# Reading an antibody interface with a CBS domain-containing protein

Target, a CBS domain-containing protein from Methylococcales: MLTKIKVSDYMSTTLVTFTESTNIFEAIKTMVKARITSAPVLNETGQIVGIFSERDCMNIAIDATYNQVMGGSVGEYMSSKVVSIKAESSILEVANRFNSSNIRSFPVYDDDGFVGMISRTDVLRAIAAF

Starting antibody Fv: VH: QVQLVQSGAEVKKPGASVKVSCKASGYTGILNYFHWVRQAPGQGLEWMGTINLNSGKTNYAQKFQGRVSMTRDTSTSTVYMELSSLRYEDTAVYYCARIWGEQLPGGIKIFFGGLGYWGQGTLVTVSS VL: QSVLTQPASVSGSPGQSITISCTGTSSVMRNEEGLSWYQQHPGKAPKLMIYEVSKRASGVSSRFSGSKSGNTASLTISGLQAEDEADYYCFSLKNYKYGVFGGGTKLTVL

The predicted pose of the binder on its target:
Amino acid sequence: MLTKIKVSDYMSTTLVTFTESTNIFEAIKTMVKARITSAPVLNETGQIVGIFSERDCMNIAIDATYNQVMGGSVGEYMSSKVVSIKAESSILEVANRFNSSNIRSFPVYDDDGFVGMISRTDVLRAIAAF
Amino acid sequence: QVQLVQSGAEVKKPGASVKVSCKASGYTGILNYFHWVRQAPGQGLEWMGTINLNSGKTNYAQKFQGRVSMTRDTSTSTVYMELSSLRYEDTAVYYCARIWGEQLPGGIKIFFGGLGYWGQGTLVTVSS
Amino acid sequence: QSVLTQPASVSGSPGQSITISCTGTSSVMRNEEGLSWYQQHPGKAPKLMIYEVSKRASGVSSRFSGSKSGNTASLTISGLQAEDEADYYCFSLKNYKYGVFGGGTKLTVL
């Protein structure tokens, strides 16, 4: 029953974080090496101020090709609108959220703050194990 | 460089309580989980529970529910484990341990699901 | 006994390879992000050797490797040396919060 499977059961907990000043090419290298599709961007107090995603990586590659961008920061390319999911939410609730949006990953939080990332692939893993 | 320094050895009588401290240095930020692990003489490692230094939220192993209390002091970056109603079998070395991570150039941080930093251990002896 | 089952002891001669197993349920072993191995010499705190099934912690010799097949994780030590004589523990950590150790394996080097 997908209503009883929690986000915290399938979210990724090997976490990568960036800052707004992180160099975009170092961020891309890190995401490729870690095989992740997005990572939160934190300010100096540890608050999430954005999400840097594989879509942003693709936009950087396009800019590098057409506009010869040779540098830049994560803050320049990140999405500043952060939509997050509670760890105790059901997999069904998250599946509905993915189905109704273009968002490919959500930061997951609980009473401890940011604790994971949940992707469409993670939801599929939960369905396959059901 | 992350370091964990624990309080000194203790001798207690059965039925008493003990409170062990673990002072952390060299890290601030998110995912600030501290684990308590004990090891009785000649025995294996036994996980007792966790506390998040930032939130104060705790999670205890079933075996210790009702006897263990973990607390923290954010101003000194210190976590505490208190074990009550002590028995002879509670004689052990008590370790604090912390989640491991990497800090890369440009503010990149990576957090892993392993206990990379360990205190020196605190021997608690329960004897009459 | 432990949710994670390890052999009580293993032994090998200098220069040989040995493997220490850790077996759990499918739900526990599926959590690869939380699977790690620790070395402990007598009187010392444990040391993280391998995390995420197969990744070496900083400063750990390439003689140590990890793998998983089905519900069994394995720690392999190649080129066995006297200093490798220690206790070895597997550990499963869910969501940074819920941990369990295997029973431990005493490695003797002949």
């Amino acid at each position: 029953m997908l209503t009883k499977i929690k986000v915290s059961d399938y979210m990724s907990t090997t976490l990568v974080t960036f800052t707004e000043s992180t160099n975009i090419f170092e961020a891309i290298k890190t995401m490729v090496k870690a095989r992740i599709t997005s990572a939160p961007v934190l300010n100096e107090t540890g608050q999430i101020v954005g999400i840097f995603s594989e879509r942003d990586c693709m936009n950087i590659a396009i800019d590098a090709t057409y506009n010869q961008v040779m540098g830049g920061s994560v803050g320049e390319y990140m999405s500043s609108k952060v939509v997050s999911i509670k760890a105790e939410s059901s997999i069904l609730e998250v599946a509905n959220r993915f189905n109704s949006s273009n968002i490919r990953s959500f930061p997951v939080y609980d009473d401890d703050g940011f604790v994971g990332m949940i992707s469409r692939t993670d939801v599929l893993r939960a369905i396959a194990a059901f | 460089q992350v370091q964990l320094v624990q309080s000194g050895a203790e001798v207690k009588k059965p039925g008493a309580s003990v409170k062990v401290s673990c002072k952390a240095s060299g890290y601030t930020g998110i995912l600030n989980y501290f684990h308590w692990v004990r090891q009785a003489p000649g025995q294996g490692l036994e996980w007792m529970g966790t506390i998040n230094l930032n939130s104060g939220k705790t999670n205890y192993a079933q075996k210790f529910q009702g006897r263990v209390s973990m607390t923290r002091d954010t101003s000194t970056s210190t976590v505490y484990m208190e074990l009550s109603s002590l028995r002879y079998e509670d004689t052990a070395v008590y370790y604090c341990a912390r989640i491991w991570g990497e800090q890369l150039p440009g503010g990149i941080k990576i957090f892993f699901g392993g206990l990379g930093y360990w205190g020196q251990g605190t021997l608690v002896t329960v004897s009459s | 006994q432990s949710v994670l089952t390890q052999p009580a002891s293993v032994s090998g001669s200098p220069g040989q390879s040995i493997t220490i197993s850790c077996t759990g349920t499918s739900s526990v072993m599926r959590n690869e992000e939380g699977l790690s191995w620790y070395q402990q010499h007598p009187g010392k705190a444990p040391k993280l050797m391998i995390y995420e099934v197969s990744k070496r912690a900083s400063g750990v010799s390439s003689r140590f490797s990890g793998s998983k097949s089905g519900n069994t994780a394995s720690l392999t030590i190649s080129g066995l040396q006297a200093e490798d004589e220690a206790d070895y523990y597997c550990f499963s950590l869910k969501n940074y919060k819920y941990g369990v150790f295997g029973g431990g394996t005493k490695l003797t080097v002949l």

Antibody residues carry HC (heavy chain) or LC (light chain), and unprefixed residues belong to the target. Numbering is sequential along each chain, not by an antibody scheme.

The site includes a target strand from L15 to F18, the loop from M11 to T14, helical residues such as S8, D9 and E26, and an acidic stretch from D110 to D112, followed by F114 and V115.

Each trial makes one replacement in the template, the best design so far. All structures and effects here are model predictions, untested by experiment.

## Trial 1

What does LC N95→F, in CDR-L3, do to the starting design?

Prediction: A large loss. The asparagine hydrogen-bonds to the backbone of target S8 and rests against M11. With phenylalanine, the antibody cannot be placed reliably on the target, perhaps because the ring is too bulky for this spot.

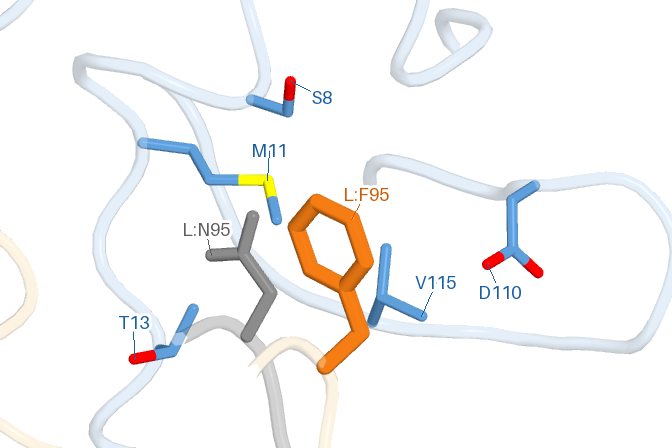
LC N95→F, with the old side chain gray, the new one orange, and target S8, M11, T13, D110 and V115 blue. Each close-up shows one of several predicted models, with close polar atoms joined by dashes; the description keeps to bonds found in a majority of the models.

## Trial 2

How does HC F111→P, in CDR-H3, fare?

Prediction: The effect is strongly negative. The phenylalanine lies against target L15, and their backbones share a hydrogen bond. Proline lacks both the aromatic ring and a backbone NH, and it restricts the chain's shape. Any of these could explain why no dependable complex emerges.

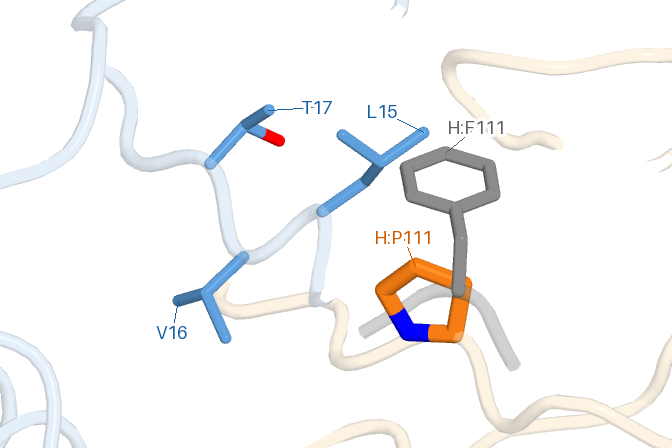
HC F111→P beside target L15, V16 and T17.

## Trial 3

What follows from LC N95→Y?

Prediction: A large loss, with the binding arrangement left uncertain. Tyrosine's hydroxyl can form hydrogen bonds, but it sits much farther out than the amide that meets target S8. Both aromatic replacements fare badly, which suggests a problem of size or shape.

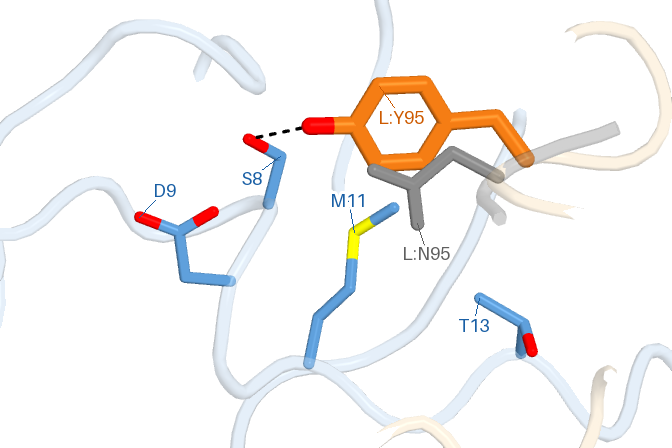
LC N95→Y with target S8, D9, M11 and T13.

## Trial 4

What is the effect of HC S55→R, in CDR-H2?

Prediction: Essentially neutral, so the template stays. Serine's hydrogen bond to target D112 gives way to one from arginine to the D111 backbone, and both residues touch D112. LC Y96 also picks up contact with L15. The new charge forms no salt bridge, so this may be an even trade.

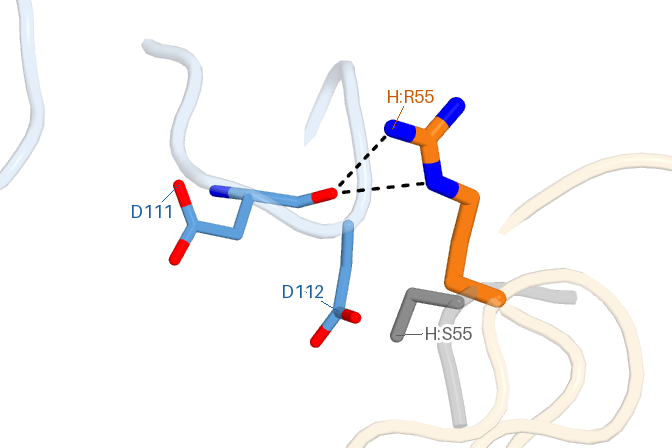
HC S55→R near target D111 and D112.

## Trial 5

Does HC Y33→K, in CDR-H1, help or hurt?

Prediction: The effect is negative. Tyrosine hydrogen-bonds to target D112 and lies against it, while lysine keeps the contact and forms a salt bridge. However, HC S55 loses its hold on D112, and HC N52 trades packing there for a hydrogen bond. The charge pair apparently does not repay the disturbance.

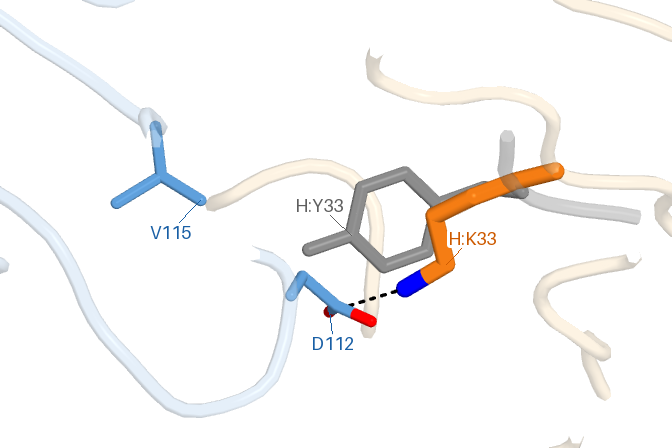
HC Y33→K with target D112 and V115.

## Trial 6

What happens with HC L104→I, in CDR-H3?

Prediction: A large loss. The leucine has no lasting contact with the target, yet its isomer leaves the complex poorly defined. Contacts do not explain this, though branching nearer the backbone might alter the loop's shape.

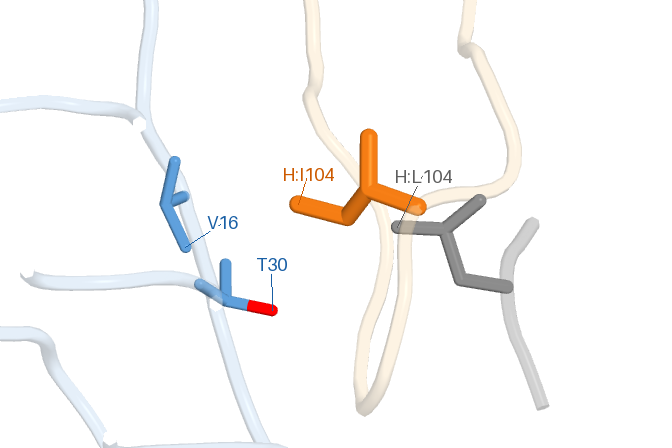
HC L104→I with target V16 and T30.

## Trial 7

How does the design respond to LC K97→R, in CDR-L3?

Prediction: Very negatively. Lysine forms salt bridges with target D110 and D112, whereas the arginine variant has no trustworthy placement. Since the charge is unchanged, the broader guanidinium group may fit poorly between these aspartates.

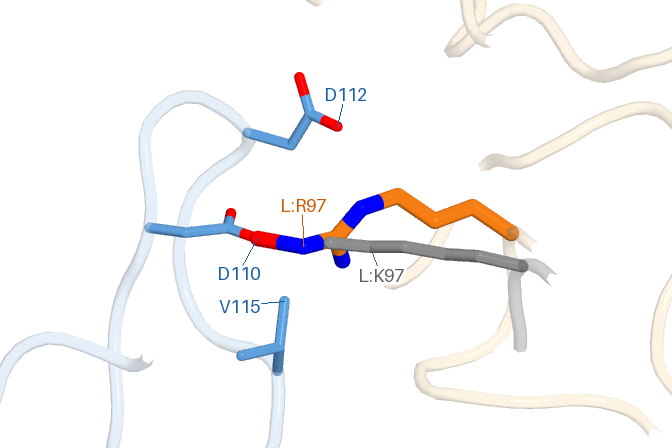
LC K97→R beside target D110, D112 and V115.

## Trial 8

What does HC K57→R, in CDR-H2, bring?

Prediction: A gain, and this design becomes the template. Arginine keeps lysine's salt bridge with target D111 and adds packing against D111 and D112. Closer contact with the acidic stretch plausibly accounts for the benefit.

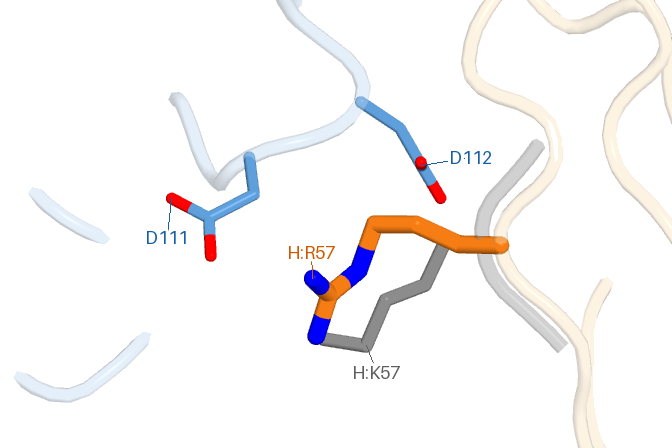
HC K57→R beside target D111 and D112.

## Trial 9

How does HC N54→D, in CDR-H2, compare with the new template?

Prediction: It is a loss. Neither residue touches the target consistently, so direct contacts offer no explanation. One possibility is longer-range repulsion, since this loop faces the target's aspartates.

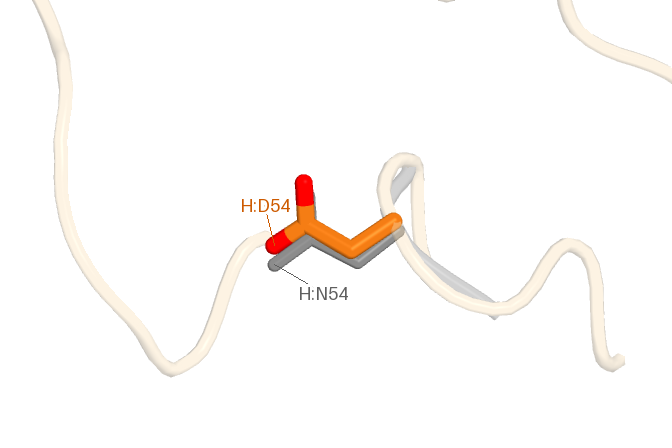
HC N54→D, with no target residue close enough to draw.

## Trial 10

What comes of HC G113→N, in CDR-H3?

Prediction: No appreciable change, and glycine stays. Unlike glycine, asparagine engages the target, hydrogen-bonding to the side chain and backbone of T13. Meanwhile HC I30 loses contact with G46 and LC E33 stops packing against T14, which may cancel the benefit.

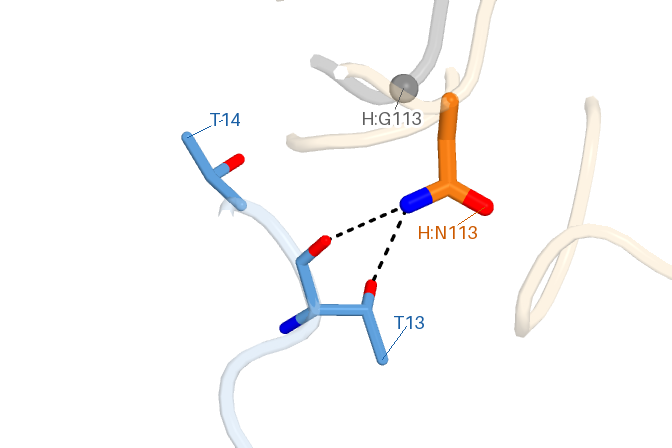
HC G113→N near target T13 and T14.

## Trial 11

What is the result of HC G101→I, in CDR-H3?

Prediction: The effect is positive, and isoleucine joins the template. Neither residue makes persistent target contact, and HC F112 even loses its contact with T14, so the contacts leave the gain unexplained. Isoleucine might steady the loop by limiting its flexibility.

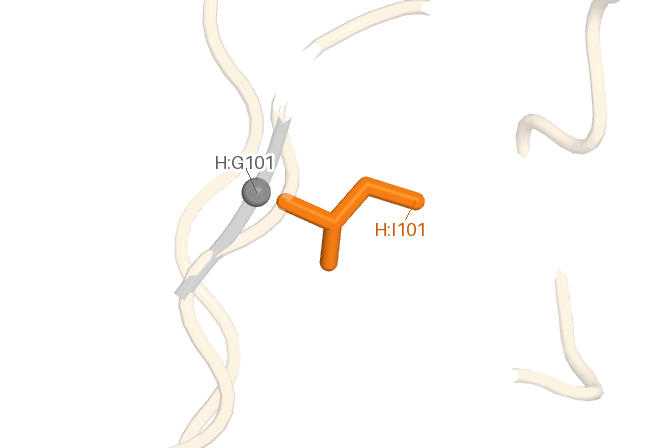
HC G101→I, with no target residue within drawing range.

## Trial 12

How does HC G107→L, in the same loop, turn out?

Prediction: A loss. Glycine only grazes target T17, F18, T19 and T22. Leucine settles against T19, and HC F112 regains T14. The added contact may be outweighed by strain, if the loop needs glycine's small size or backbone freedom here.

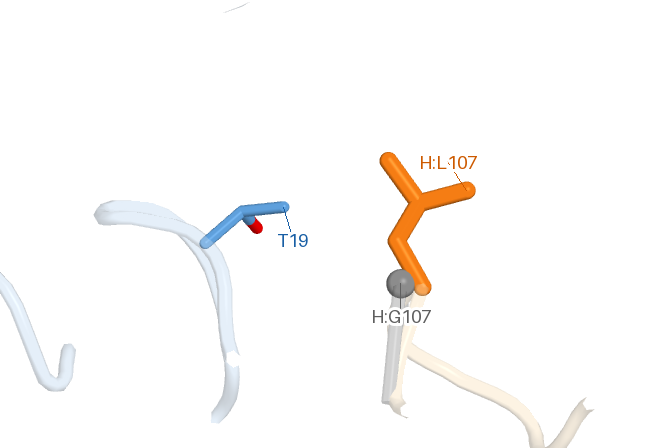
HC G107→L beside target T19.

## Trial 13

What difference does LC R30→K, in CDR-L1, make?

Prediction: Little either way, so arginine remains. Arginine hydrogen-bonds to target Y10 and lies against it, while lysine merely brushes it. That interaction seems to contribute little in this template.

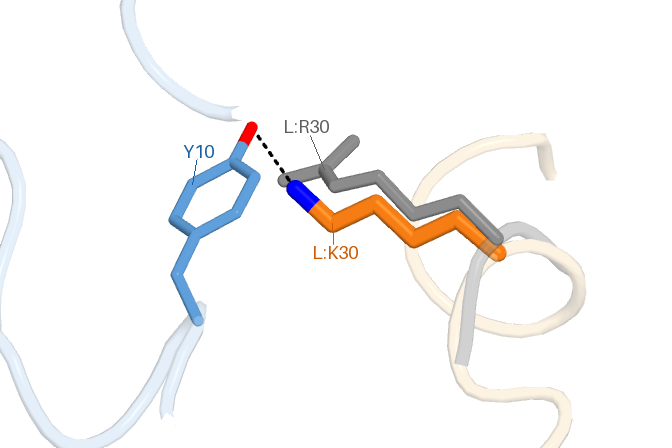
LC R30→K near target Y10.

## Trial 14

What does the charge reversal LC E33→K, in CDR-L1, do?

Prediction: It gives a gain and is carried forward. Glutamate lies along target S12 to T14, hydrogen-bonding to the S12 and T13 side chains and the T13 backbone. Lysine packs against M11 and T13 and bonds to the backbone of S12 and T13, whose carbonyls suit its ammonium group.

Elsewhere, LC R30 gains packing and a salt bridge with D9, while packing is lost between HC L31 and V115, HC N52 and D112, and HC R57 and D111. The benefit may come from both the backbone bonding and a better charge match near D9.

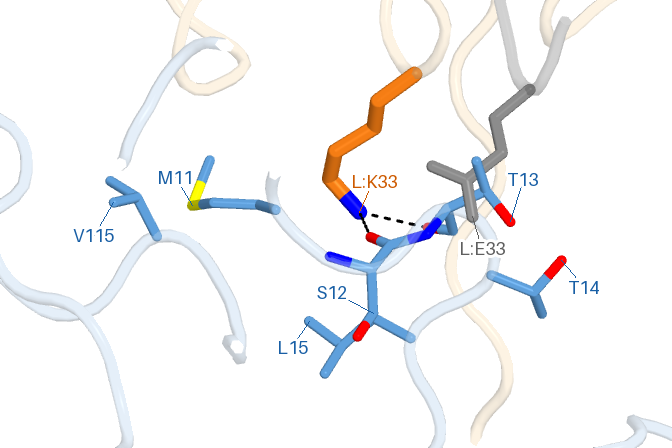
LC E33→K with target M11, S12, T13, T14, L15 and V115.

## Trial 15

How does HC I108→M, in CDR-H3, affect the design?

Prediction: The effect is negative. Methionine keeps isoleucine's contacts with target F18, T22 and E26 and also reaches T30. Packing returns between HC L31 and V115, HC R57 and D111, and LC N95 and M11. However, LC K33 loses M11 and its backbone hydrogen bonds, suggesting that the longer side chain shifts the antibody at the expense of more valuable interactions.

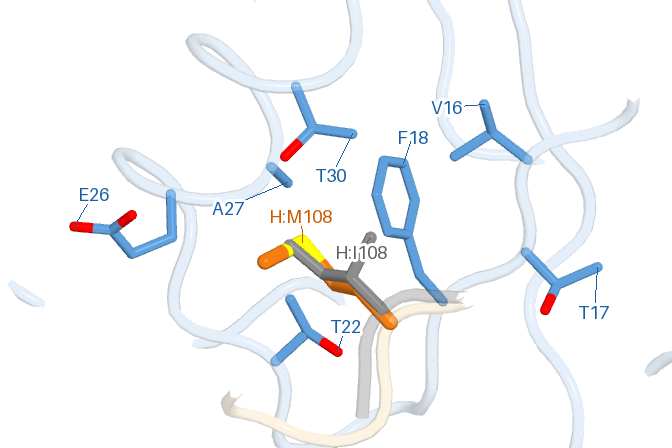
HC I108→M among target V16, T17, F18, T22, E26, A27 and T30.

## Trial 16

What happens when HC R57→K restores the original residue?

Prediction: About even, so the template keeps arginine. By now the arginine both touches and salt-bridges target D112. Lysine pairs with D111 instead, and LC K94 loses a hydrogen bond to S8. This lysine also packs against D112, unlike the original one, which may explain why arginine's earlier advantage fades.

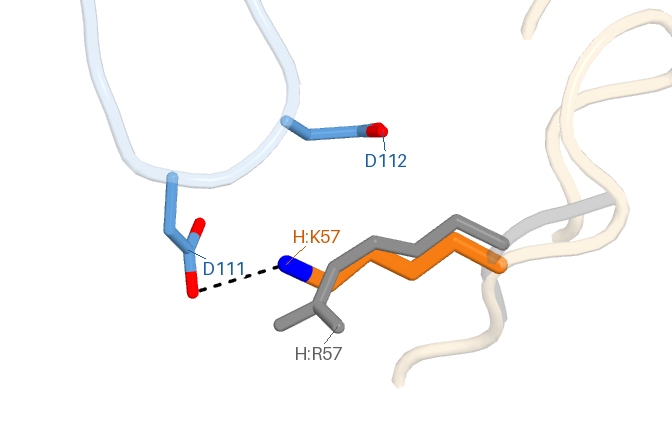
HC R57→K beside target D111 and D112.

## The resulting design

The best design comes from trial 14 and carries HC K57→R + HC G101→I + LC E33→K. It shows a large predicted gain over the start, and its interface is modelled with confidence.

Final sequence: VH: QVQLVQSGAEVKKPGASVKVSCKASGYTGILNYFHWVRQAPGQGLEWMGTINLNSGRTNYAQKFQGRVSMTRDTSTSTVYMELSSLRYEDTAVYYCARIWIEQLPGGIKIFFGGLGYWGQGTLVTVSS VL: QSVLTQPASVSGSPGQSITISCTGTSSVMRNEKGLSWYQQHPGKAPKLMIYEVSKRASGVSSRFSGSKSGNTASLTISGLQAEDEADYYCFSLKNYKYGVFGGGTKLTVL

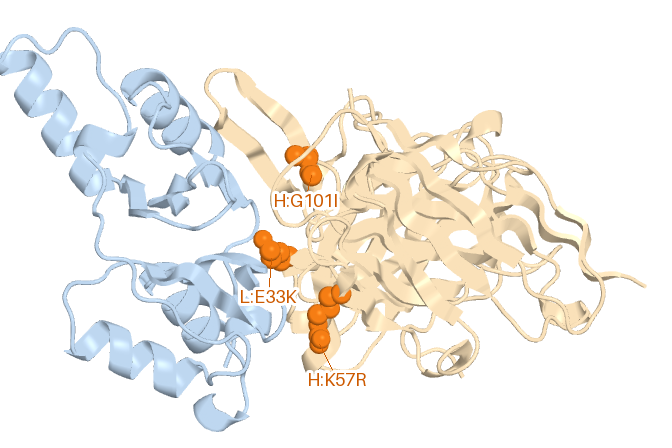
The whole final complex, with the target pale blue, the antibody pale orange and the side chains that differ from the start as orange spheres.

## What this target wants from a binder

Along the target strand, the predictions favor backbone pairing of HC K109 with T17 and HC F111 with L15, supported by hydrophobic side chains at HC I108, HC I110 and HC F111. They also favor HC I101, HC L104 and HC G107, possibly for loop shape.

At the acidic stretch, they favor lysine at LC 97, tyrosine at HC 33 and a basic residue at HC 57. Around target S8 to T13, they favor a compact asparagine at LC 95 and lysine at LC 33 to meet the backbone, with LC R30 and LC K94 pairing with D9.

They argue against aromatic rings at LC 95, proline at HC 111, aspartate at HC 54 and methionine at HC 108. Even conservative replacements at LC 97 and HC 104 bring large predicted losses, and an added contact should always be weighed against what shifts elsewhere.